Nanobody substitutions against an ABM domain-containing protein

The target is an ABM domain-containing protein from Pseudomonadota.

Target sequence: MILRIWRARSIGAGVERYGRHFQDRVVPDLRGRPGFLGATLSRRSVGDATELMVETRWASLDAIRAFAGEAAEAAVVEPEAREVLIDYDERVAHYEIVTEADAAPRAE

Starting nanobody, numbered sequentially along the chain: QVQLVESGGGLVQAGGSLRLSCAASGFTVSKYNMAWYRQAPGKEREWVAAIILAESEPKYADSVKGRFTISRDNAKNTVYLQMNSLKPEDTAVYYCYVNIGRKYWGQGTQVTVSA

Folding the sequences together gives this model.
């Protein structure tokens, strides 16, 4: 299972505008894709700006390549997102999940 | 080829004014978010001002609000930073910035504000 991590920076109303873009465009586009397992949008304050992090989970790197193309580390940034962000990663990070633990043991 | 060239920096006394220019080539400034950053010696580069296409008005860092104004001249493909009521704390190299799928920085222009 692979985590795909993309970061961006917004100011003003940008976090709310990106949040709507995420729900209205990004998530629906991903839900139909084989191997897509889920997504999280997170934020933190960095000075006068807000850093955004999009974390998507995928069954495999092959599933990511089917979504993002052969240059899998290239970010997929829609024109609407570019209009609300002052900065964003042009390359994403991929992490293979080695160990994962829930707050409670899984039912058998 | 994308290029950003800053100019207009210099030495000025506290309370003075400077106008920085960022001449852009290889892309159209009106189609992208444009920003100014600055970096003082020994400090991290920090955001100063931006024109955000999705916003109705330019945005500013708290430390410069009311003193600095970002603007653009689309016919000249140029972005400006008008800096008024300058303080010694504004001393830094000022950089123009754009992300058009790839990050581009200008070479920077030095602003020095003497007490």
């Amino acid at each position: 299972m692979i985590l795909r991590i993309w970061r961006a920076r917004s100011i003003g109303a940008g976090v709310e505008r990106y949040g709507r873009h995420f729900q209205d465009r990004v998530v629906p586009d991903l839900r139909g894709r084989p191997g897509f397992l889920g997504a999280t949008l997170s934020r933190r304050s960095v000075g006068d700006a807000t850093e955004l992090m999009v974390e998507t989970r995928w069954a495999s790197l092959d599933a990511i390549r089917a979504f993002a193309g052969e240059a899998a580390e290239a970010a997929v940034v829609e024109p609407e997102a570019r209009e609300v962000l002052i900065d964003y990663d042009e390359r994403v990070a991929h992490y293979e999940i080695v160990t994962e633990a829930d707050a409670a043991p899984r039912a058998e | 080829q994308v290029q950003l060239v800053e100019s207009g920096g210099g030495l000025v006394q506290a309370g003075g004014s400077l106008r920085l220019s960022c001449a852009a080539s290889g892309f159209t400034v009106s189609k992208y978010n444009m920003a100014w950053y600055r970096q003082a010696p020994g400090k991290e580069r920090e955001w100063v001002a931006a024109i955000i296409l999705a916003e109705s008005e330019p945005k500013y860092a708290d430390s410069v609000k009311g003193r600095f104004t970002i603007s653009r001249d689309n016919a000249k493909n140029t972005v400006y930073l008008q800096m008024n009521s300058l303080k010694p704390e504004d001393t830094a190299v000022y950089y123009c910035y754009v992300n058009i799928g790839r990050k581009y920085w200008g070479q920077g222009t030095q602003v020095t504000v003497s007490a």

All structures and effects described here are computed predictions, not measurements, and real binding may differ.

1. The first parent is the starting nanobody, which has no reliable modelled position on the target and so no contacts to assign. Would it bind better or worse after Y97L, in CDR3? Prediction: Worse, apparently. The mutant is also unplaced, leaving the cause unclear.

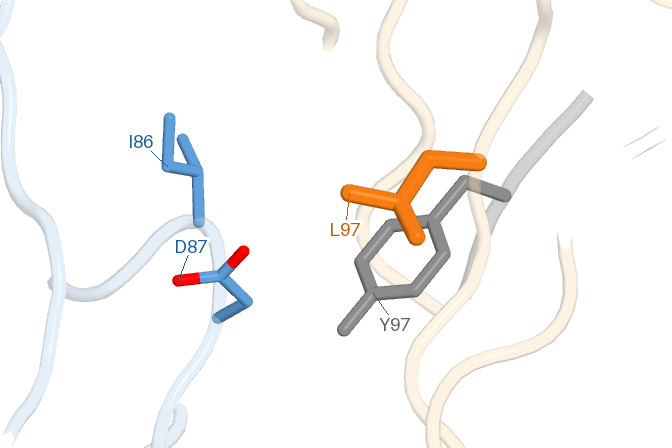
Y97L near target Ile86 and Asp87, with the old side chain gray, the new one orange and target residues blue. In every panel, a dashed line is a polar contact in that particular model; the description keeps to bonds found in a majority of the models.

2. N33I+K59R changes CDR1 and CDR2, where neither original residue has a known partner. What does this do to affinity? Prediction: Lowers it. No dependable complex emerges, and the two effects cannot be separated.

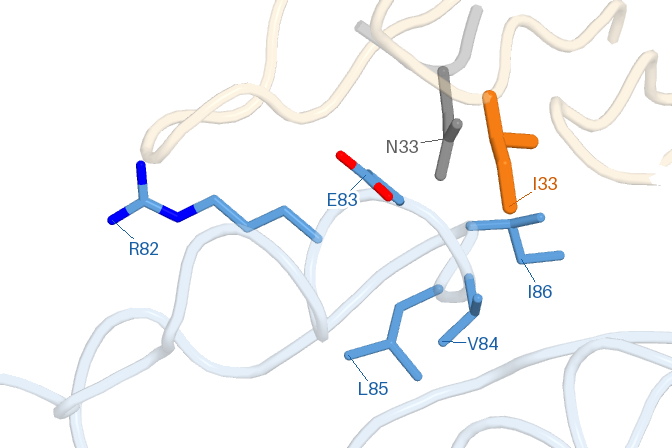
N33I near target residues Arg82 to Ile86.

3. Leu53 in CDR2 and Ile100 in CDR3 also lack assigned contacts. What consequence does L53P+I100L have for binding? Prediction: It becomes weaker. Proline could constrain CDR2, but without a credible complex either substitution may be responsible.

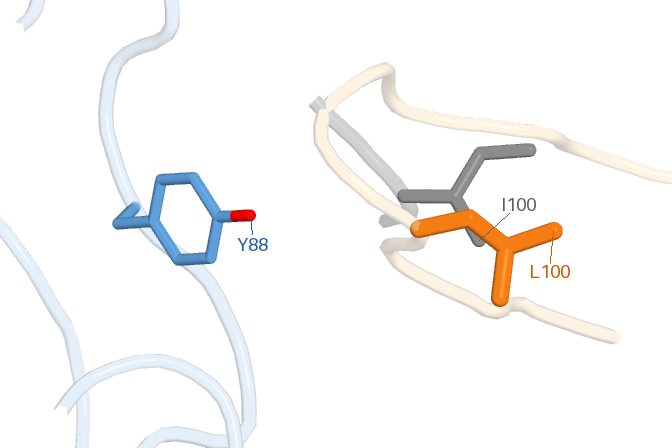
I100L near target Tyr88.

4. I52F+A54T enlarges two CDR2 residues whose partners are unknown. Would the nanobody bind better or worse? Prediction: Worse. Its placement remains uncertain, so contacts offer no explanation.

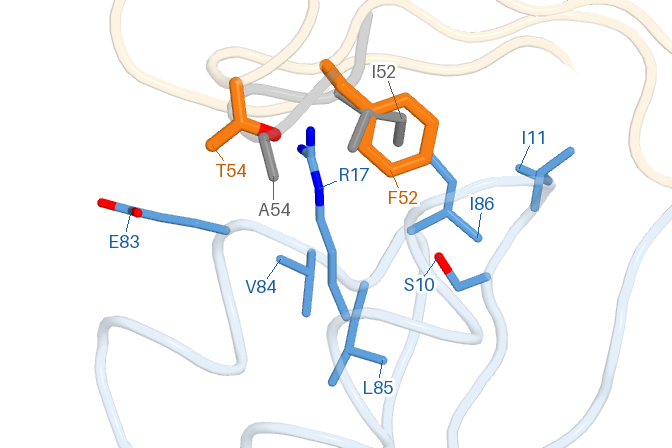
I52F+A54T near target Ser10, Ile11, Arg17 and Glu83 to Ile86.

5. Y97D puts an acid in place of the CDR3 tyrosine, which has no defined contacts. What happens to affinity? Prediction: It falls. The mutant again fails to settle on the target; losing the ring may matter, as with leucine.

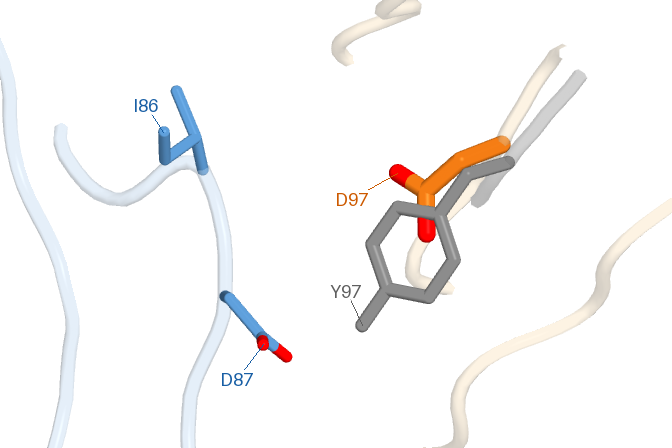
Y97D near target Ile86 and Asp87.

6. R102G removes a long, positive CDR3 side chain with no established partner. What consequence does this have for binding? Prediction: Binding becomes stronger. The nanobody now takes up a credible position, with Gly102 just grazing target Glu90. So faint a contact hardly explains the gain; glycine may instead let the loop adopt a shape that fits. This mutant becomes the parent.

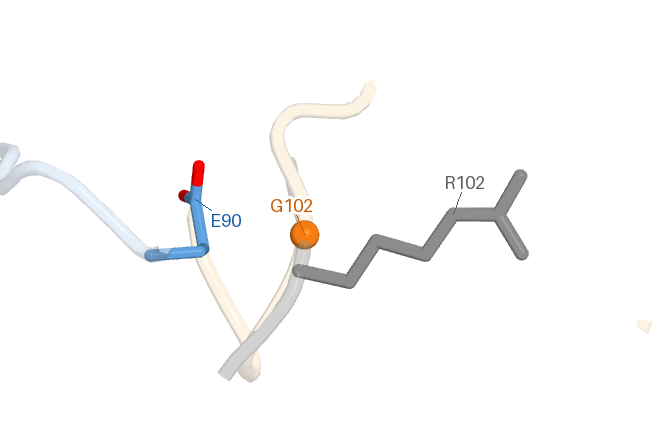
R102G near target Glu90.

7. In this parent, CDR3 Tyr97 rests against target Asp87 and hydrogen-bonds to it. Would binding be better or worse after Y97S? Prediction: Far worse. The nanobody loses its defined position. Serine keeps a hydroxyl but lacks the ring's reach and surface, which leucine and aspartate probably also fail to replace.

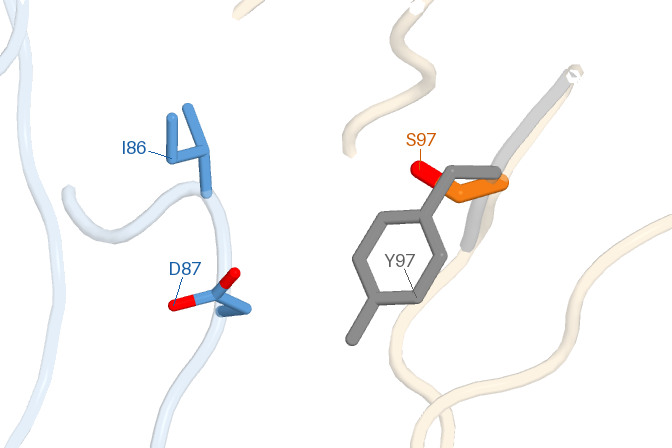
Y97S near target Ile86 and Asp87.

8. Ala54 in CDR2 touches target Val84 and shares a backbone-to-backbone hydrogen bond with target Glu83. What does A54G do to affinity? Prediction: Lowers it sharply. No reliable complex remains. Glycine could still make the backbone bond, so the likelier causes are the missing methyl group and a looser loop.

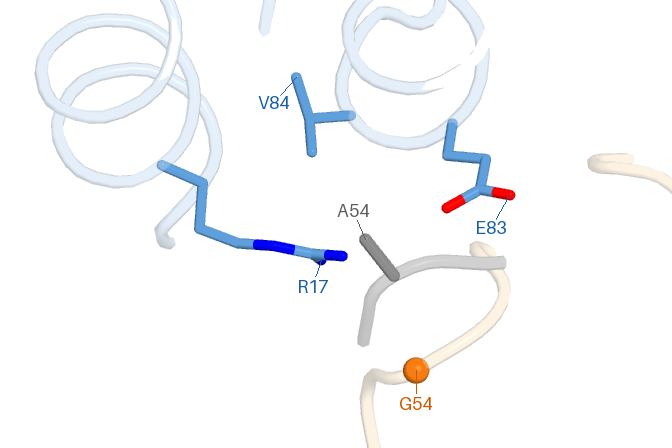
A54G near target Arg17, Glu83 and Val84.

9. Ala54 again lies against target Glu83 and Val84, while CDR2 Lys59 leans on target Ile11. What consequence does A54T+K59N have for binding? Prediction: It strengthens. Thr54 nestles against target Arg17, Glu83 and Val84, hydrogen-bonding to Arg17 through both side chain and backbone, and Asn59 keeps the Ile11 contact. Binder Glu55 trades a salt bridge with Arg17 for a hydrogen bond to the backbone of target Gly14. Threonine's small, polar side chain plausibly suits this spot, but neither substitution is tested alone, and A54T fared worse alongside I52F in the starting nanobody. Both are carried into the new parent.

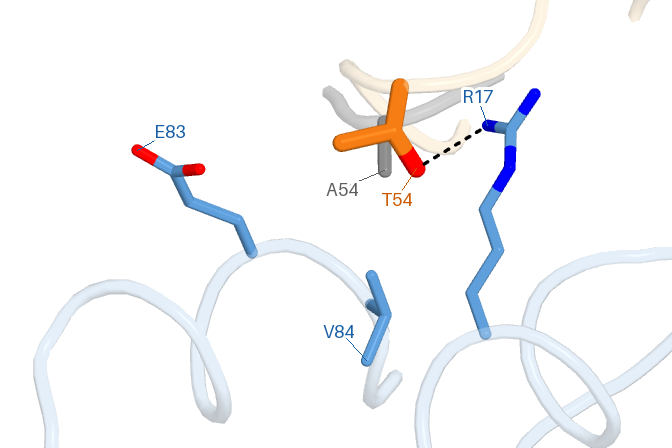
A54T near target Arg17, Glu83 and Val84.

10. Thr54 holds those bonds to target Arg17, and CDR3 Asn99 hydrogen-bonds to target Asp87, Tyr88 and Glu90. Would the nanobody bind better or worse after T54M+N99K? Prediction: Much worse. Met54 retains the packing and backbone bond but loses the side-chain bond. Lys99 forms salt bridges with Asp87 and Glu90 and still bonds to the Tyr88 backbone. Elsewhere, binder Tyr97 shifts toward target Ile86, Asn33 loses a bond to the target's Glu83 backbone, and Asn59 leaves Ile11. The longer side chains may disturb the fit more than salt bridges can repay, though their shares are unknown.

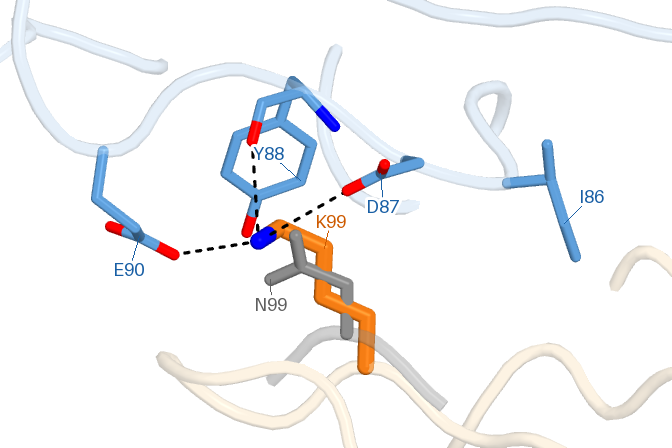
N99K near target Ile86, Asp87, Tyr88 and Glu90.

11. Gly102 in CDR3 only brushes target Glu90. What does G102Q do to affinity? Prediction: Reduces it. Glutamine makes the same marginal contact, so contacts do not account for the drop. With arginine also trailing glycine, the loop may need flexibility or little bulk here.

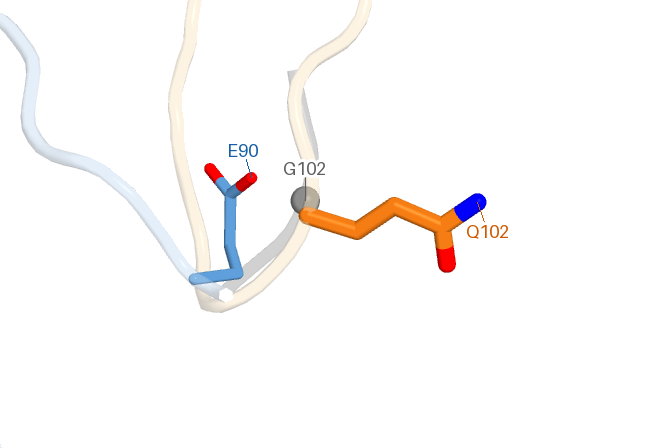
G102Q near target Glu90.

12. Tyr97 lies against target Asp87 and hydrogen-bonds to it. How does Y97F, which removes its hydroxyl, affect binding? Prediction: Binding becomes stronger. Phe97 gives up the bond but contacts both Ile86 and Asp87 on the target. Binder Trp47, Ala50 and Lys103 gain contacts with target Ala49, Ile86 and Asp87, respectively. Given the leucine, aspartate and serine results, the ring seems to be what counts, and a nonpolar one may sit better beside Ile86. This mutant is the new parent.

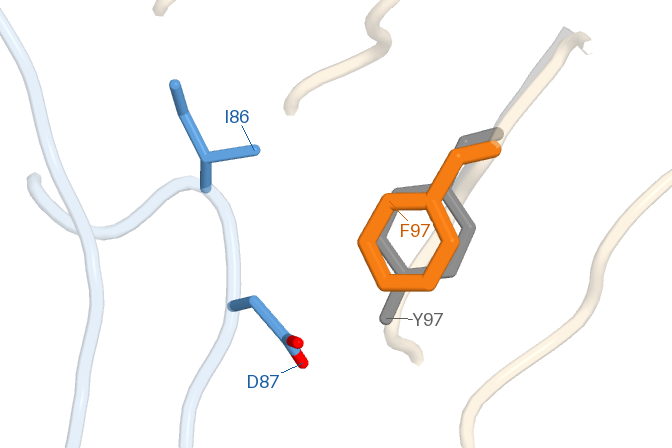
Y97F near target Ile86 and Asp87.

13. Leu53 in CDR2 makes only glancing contact with target Glu83. Would binding be better or worse after L53I? Prediction: Neither, it should be similar. Ile53 is equally peripheral, which probably explains the tolerance. Binder Ala50 gains contact with target Ile11, while Thr54 loses its backbone bond to target Arg17 and Glu55 leaves target Ala13. The parent is kept.

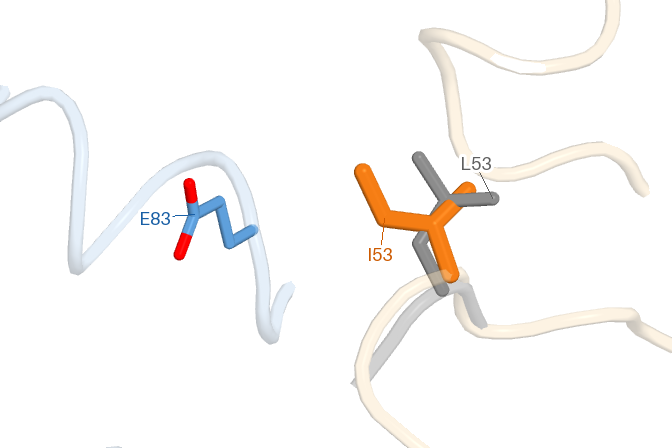
L53I near target Glu83.

14. Lys103 in CDR3 lies against target Asp87 and Glu90, forms salt bridges with both, and hydrogen-bonds to the target's Tyr88 backbone. What does K103E do to affinity? Prediction: Lowers it. Glu103 finds a salt bridge with target Arg9, and binder Gly102 gains a backbone bond to Glu90. However, the lysine's bridges are gone, a negative charge now sits beside Asp87, and binder Trp47 and Ala50 lose contact with target Ile86. This acidic patch appears to prefer a long, positive partner.

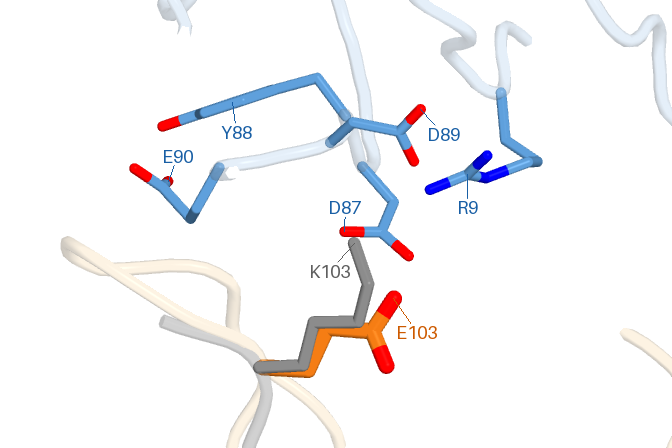
K103E near target Arg9 and Asp87 to Glu90.

15. K103N replaces the same lysine, which bridges target Asp87 and Glu90, with a short, neutral residue. What consequence does this have for binding? Prediction: It becomes much weaker. The complex is no longer well defined. Since asparagine fares worse than glutamate, charge cannot be the whole story; length, or glutamate's compensating bridge to Arg9, may also matter.

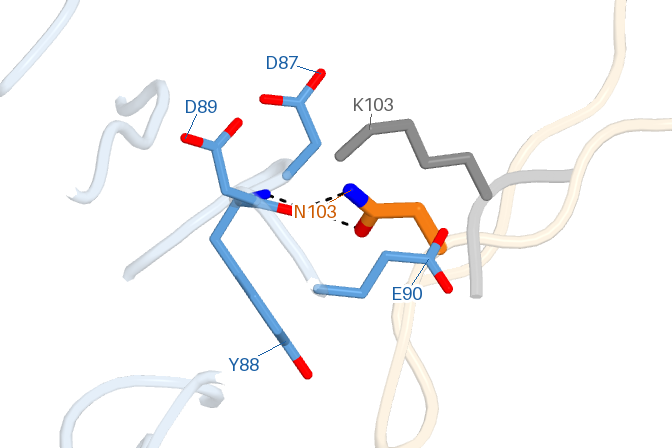
K103N near target residues Asp87 to Glu90.

16. Ala35 in CDR1 just reaches target Ile86. Would the nanobody bind better or worse after A35W? Prediction: Far worse. It can no longer be placed reliably. There is probably no room for tryptophan where binder Trp47, Ala50 and Phe97 already surround Ile86.

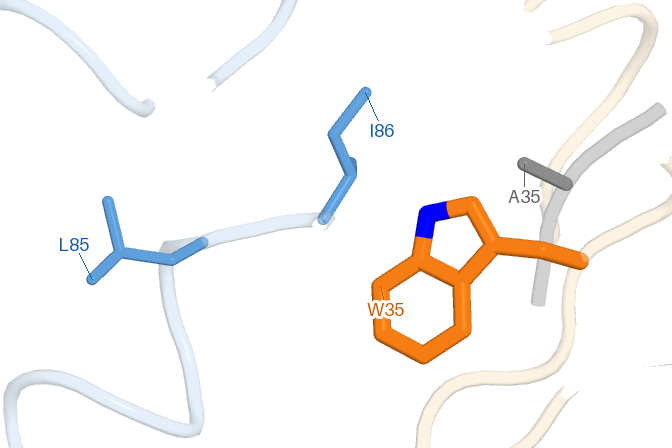
A35W near target Leu85 and Ile86.

17. Asn99 in CDR3 hydrogen-bonds to target Asp87, Tyr88 and Glu90 and rests against Tyr88. What does N99Y do to affinity? Prediction: Cuts it steeply. No convincing complex forms. A bulky ring probably cannot reproduce the compact amide's bonds, consistent with the poor result of the mutant containing Lys99.

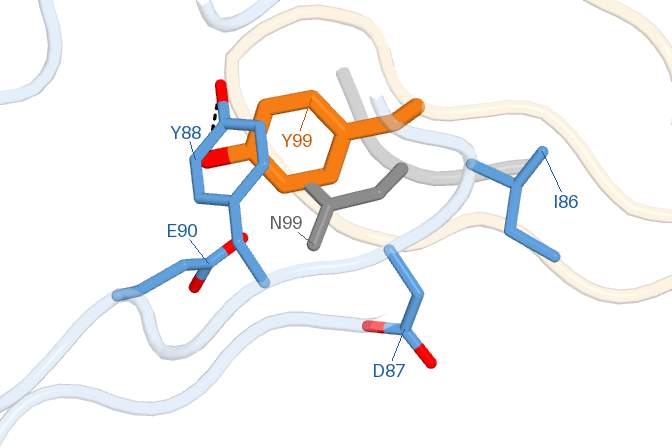
N99Y near target Ile86, Asp87, Tyr88 and Glu90.

18. Asn33 in CDR1 hydrogen-bonds to the target backbone at Arg82, Glu83 and Leu85, and Ile52 in CDR2 sits against target Ile11. What follows for binding from N33I+I52S? Prediction: It weakens greatly. The nanobody's position becomes uncertain. Isoleucine's side chain cannot hydrogen-bond and serine offers little hydrophobic surface, so either or both could be responsible.

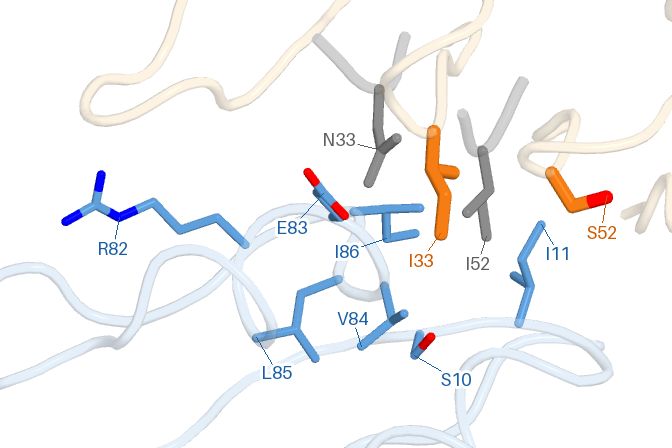
N33I+I52S near target Ser10, Ile11 and Arg82 to Ile86.

The best design is mutant 12, which carries A54T+K59N+Y97F+R102G. It has a confidently modelled interface and is predicted to bind far better than the starting nanobody.

Final sequence: QVQLVESGGGLVQAGGSLRLSCAASGFTVSKYNMAWYRQAPGKEREWVAAIILTESEPNYADSVKGRFTISRDNAKNTVYLQMNSLKPEDTAVYYCFVNIGGKYWGQGTQVTVSA

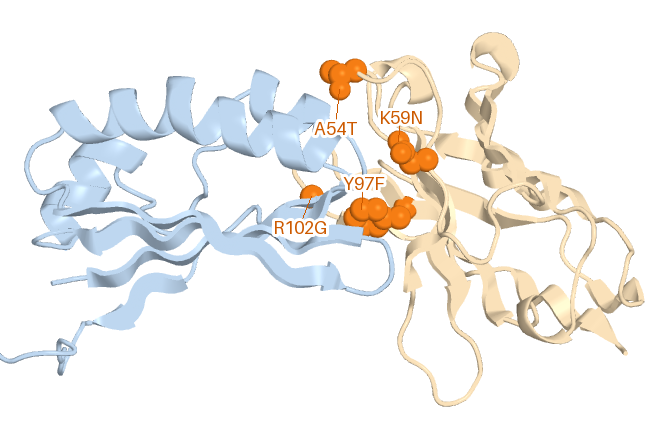
The final complex, with the target pale blue, the nanobody pale orange and side chains that differ from the start as orange spheres.

The predictions favor a binder that follows the target from Arg82 to Glu90. On the binder, they favor a nonpolar aromatic ring at 97 against target Ile86 and Asp87, a compact amide at 99 bonding to Asp87, Tyr88 and Glu90, and a long, positive side chain at 103 spanning the two acids. Glycine is preferred at 102 and a small residue at 35.

Binder Trp47, Ala50 and Ile52 supply hydrophobic contact around target Ile11 and Ile86. Asn33 bonding to exposed target backbone, Thr54 at target Arg17 and Asn59 at Ile11 also belong to the favored design, although these, like Ile52, are supported only by paired substitutions. Position 53 accepts leucine or isoleucine.

The predictions disfavor losing the ring at 97, glycine at 54, bulk at 35, 99 or 102, and an acidic or short, neutral residue at 103.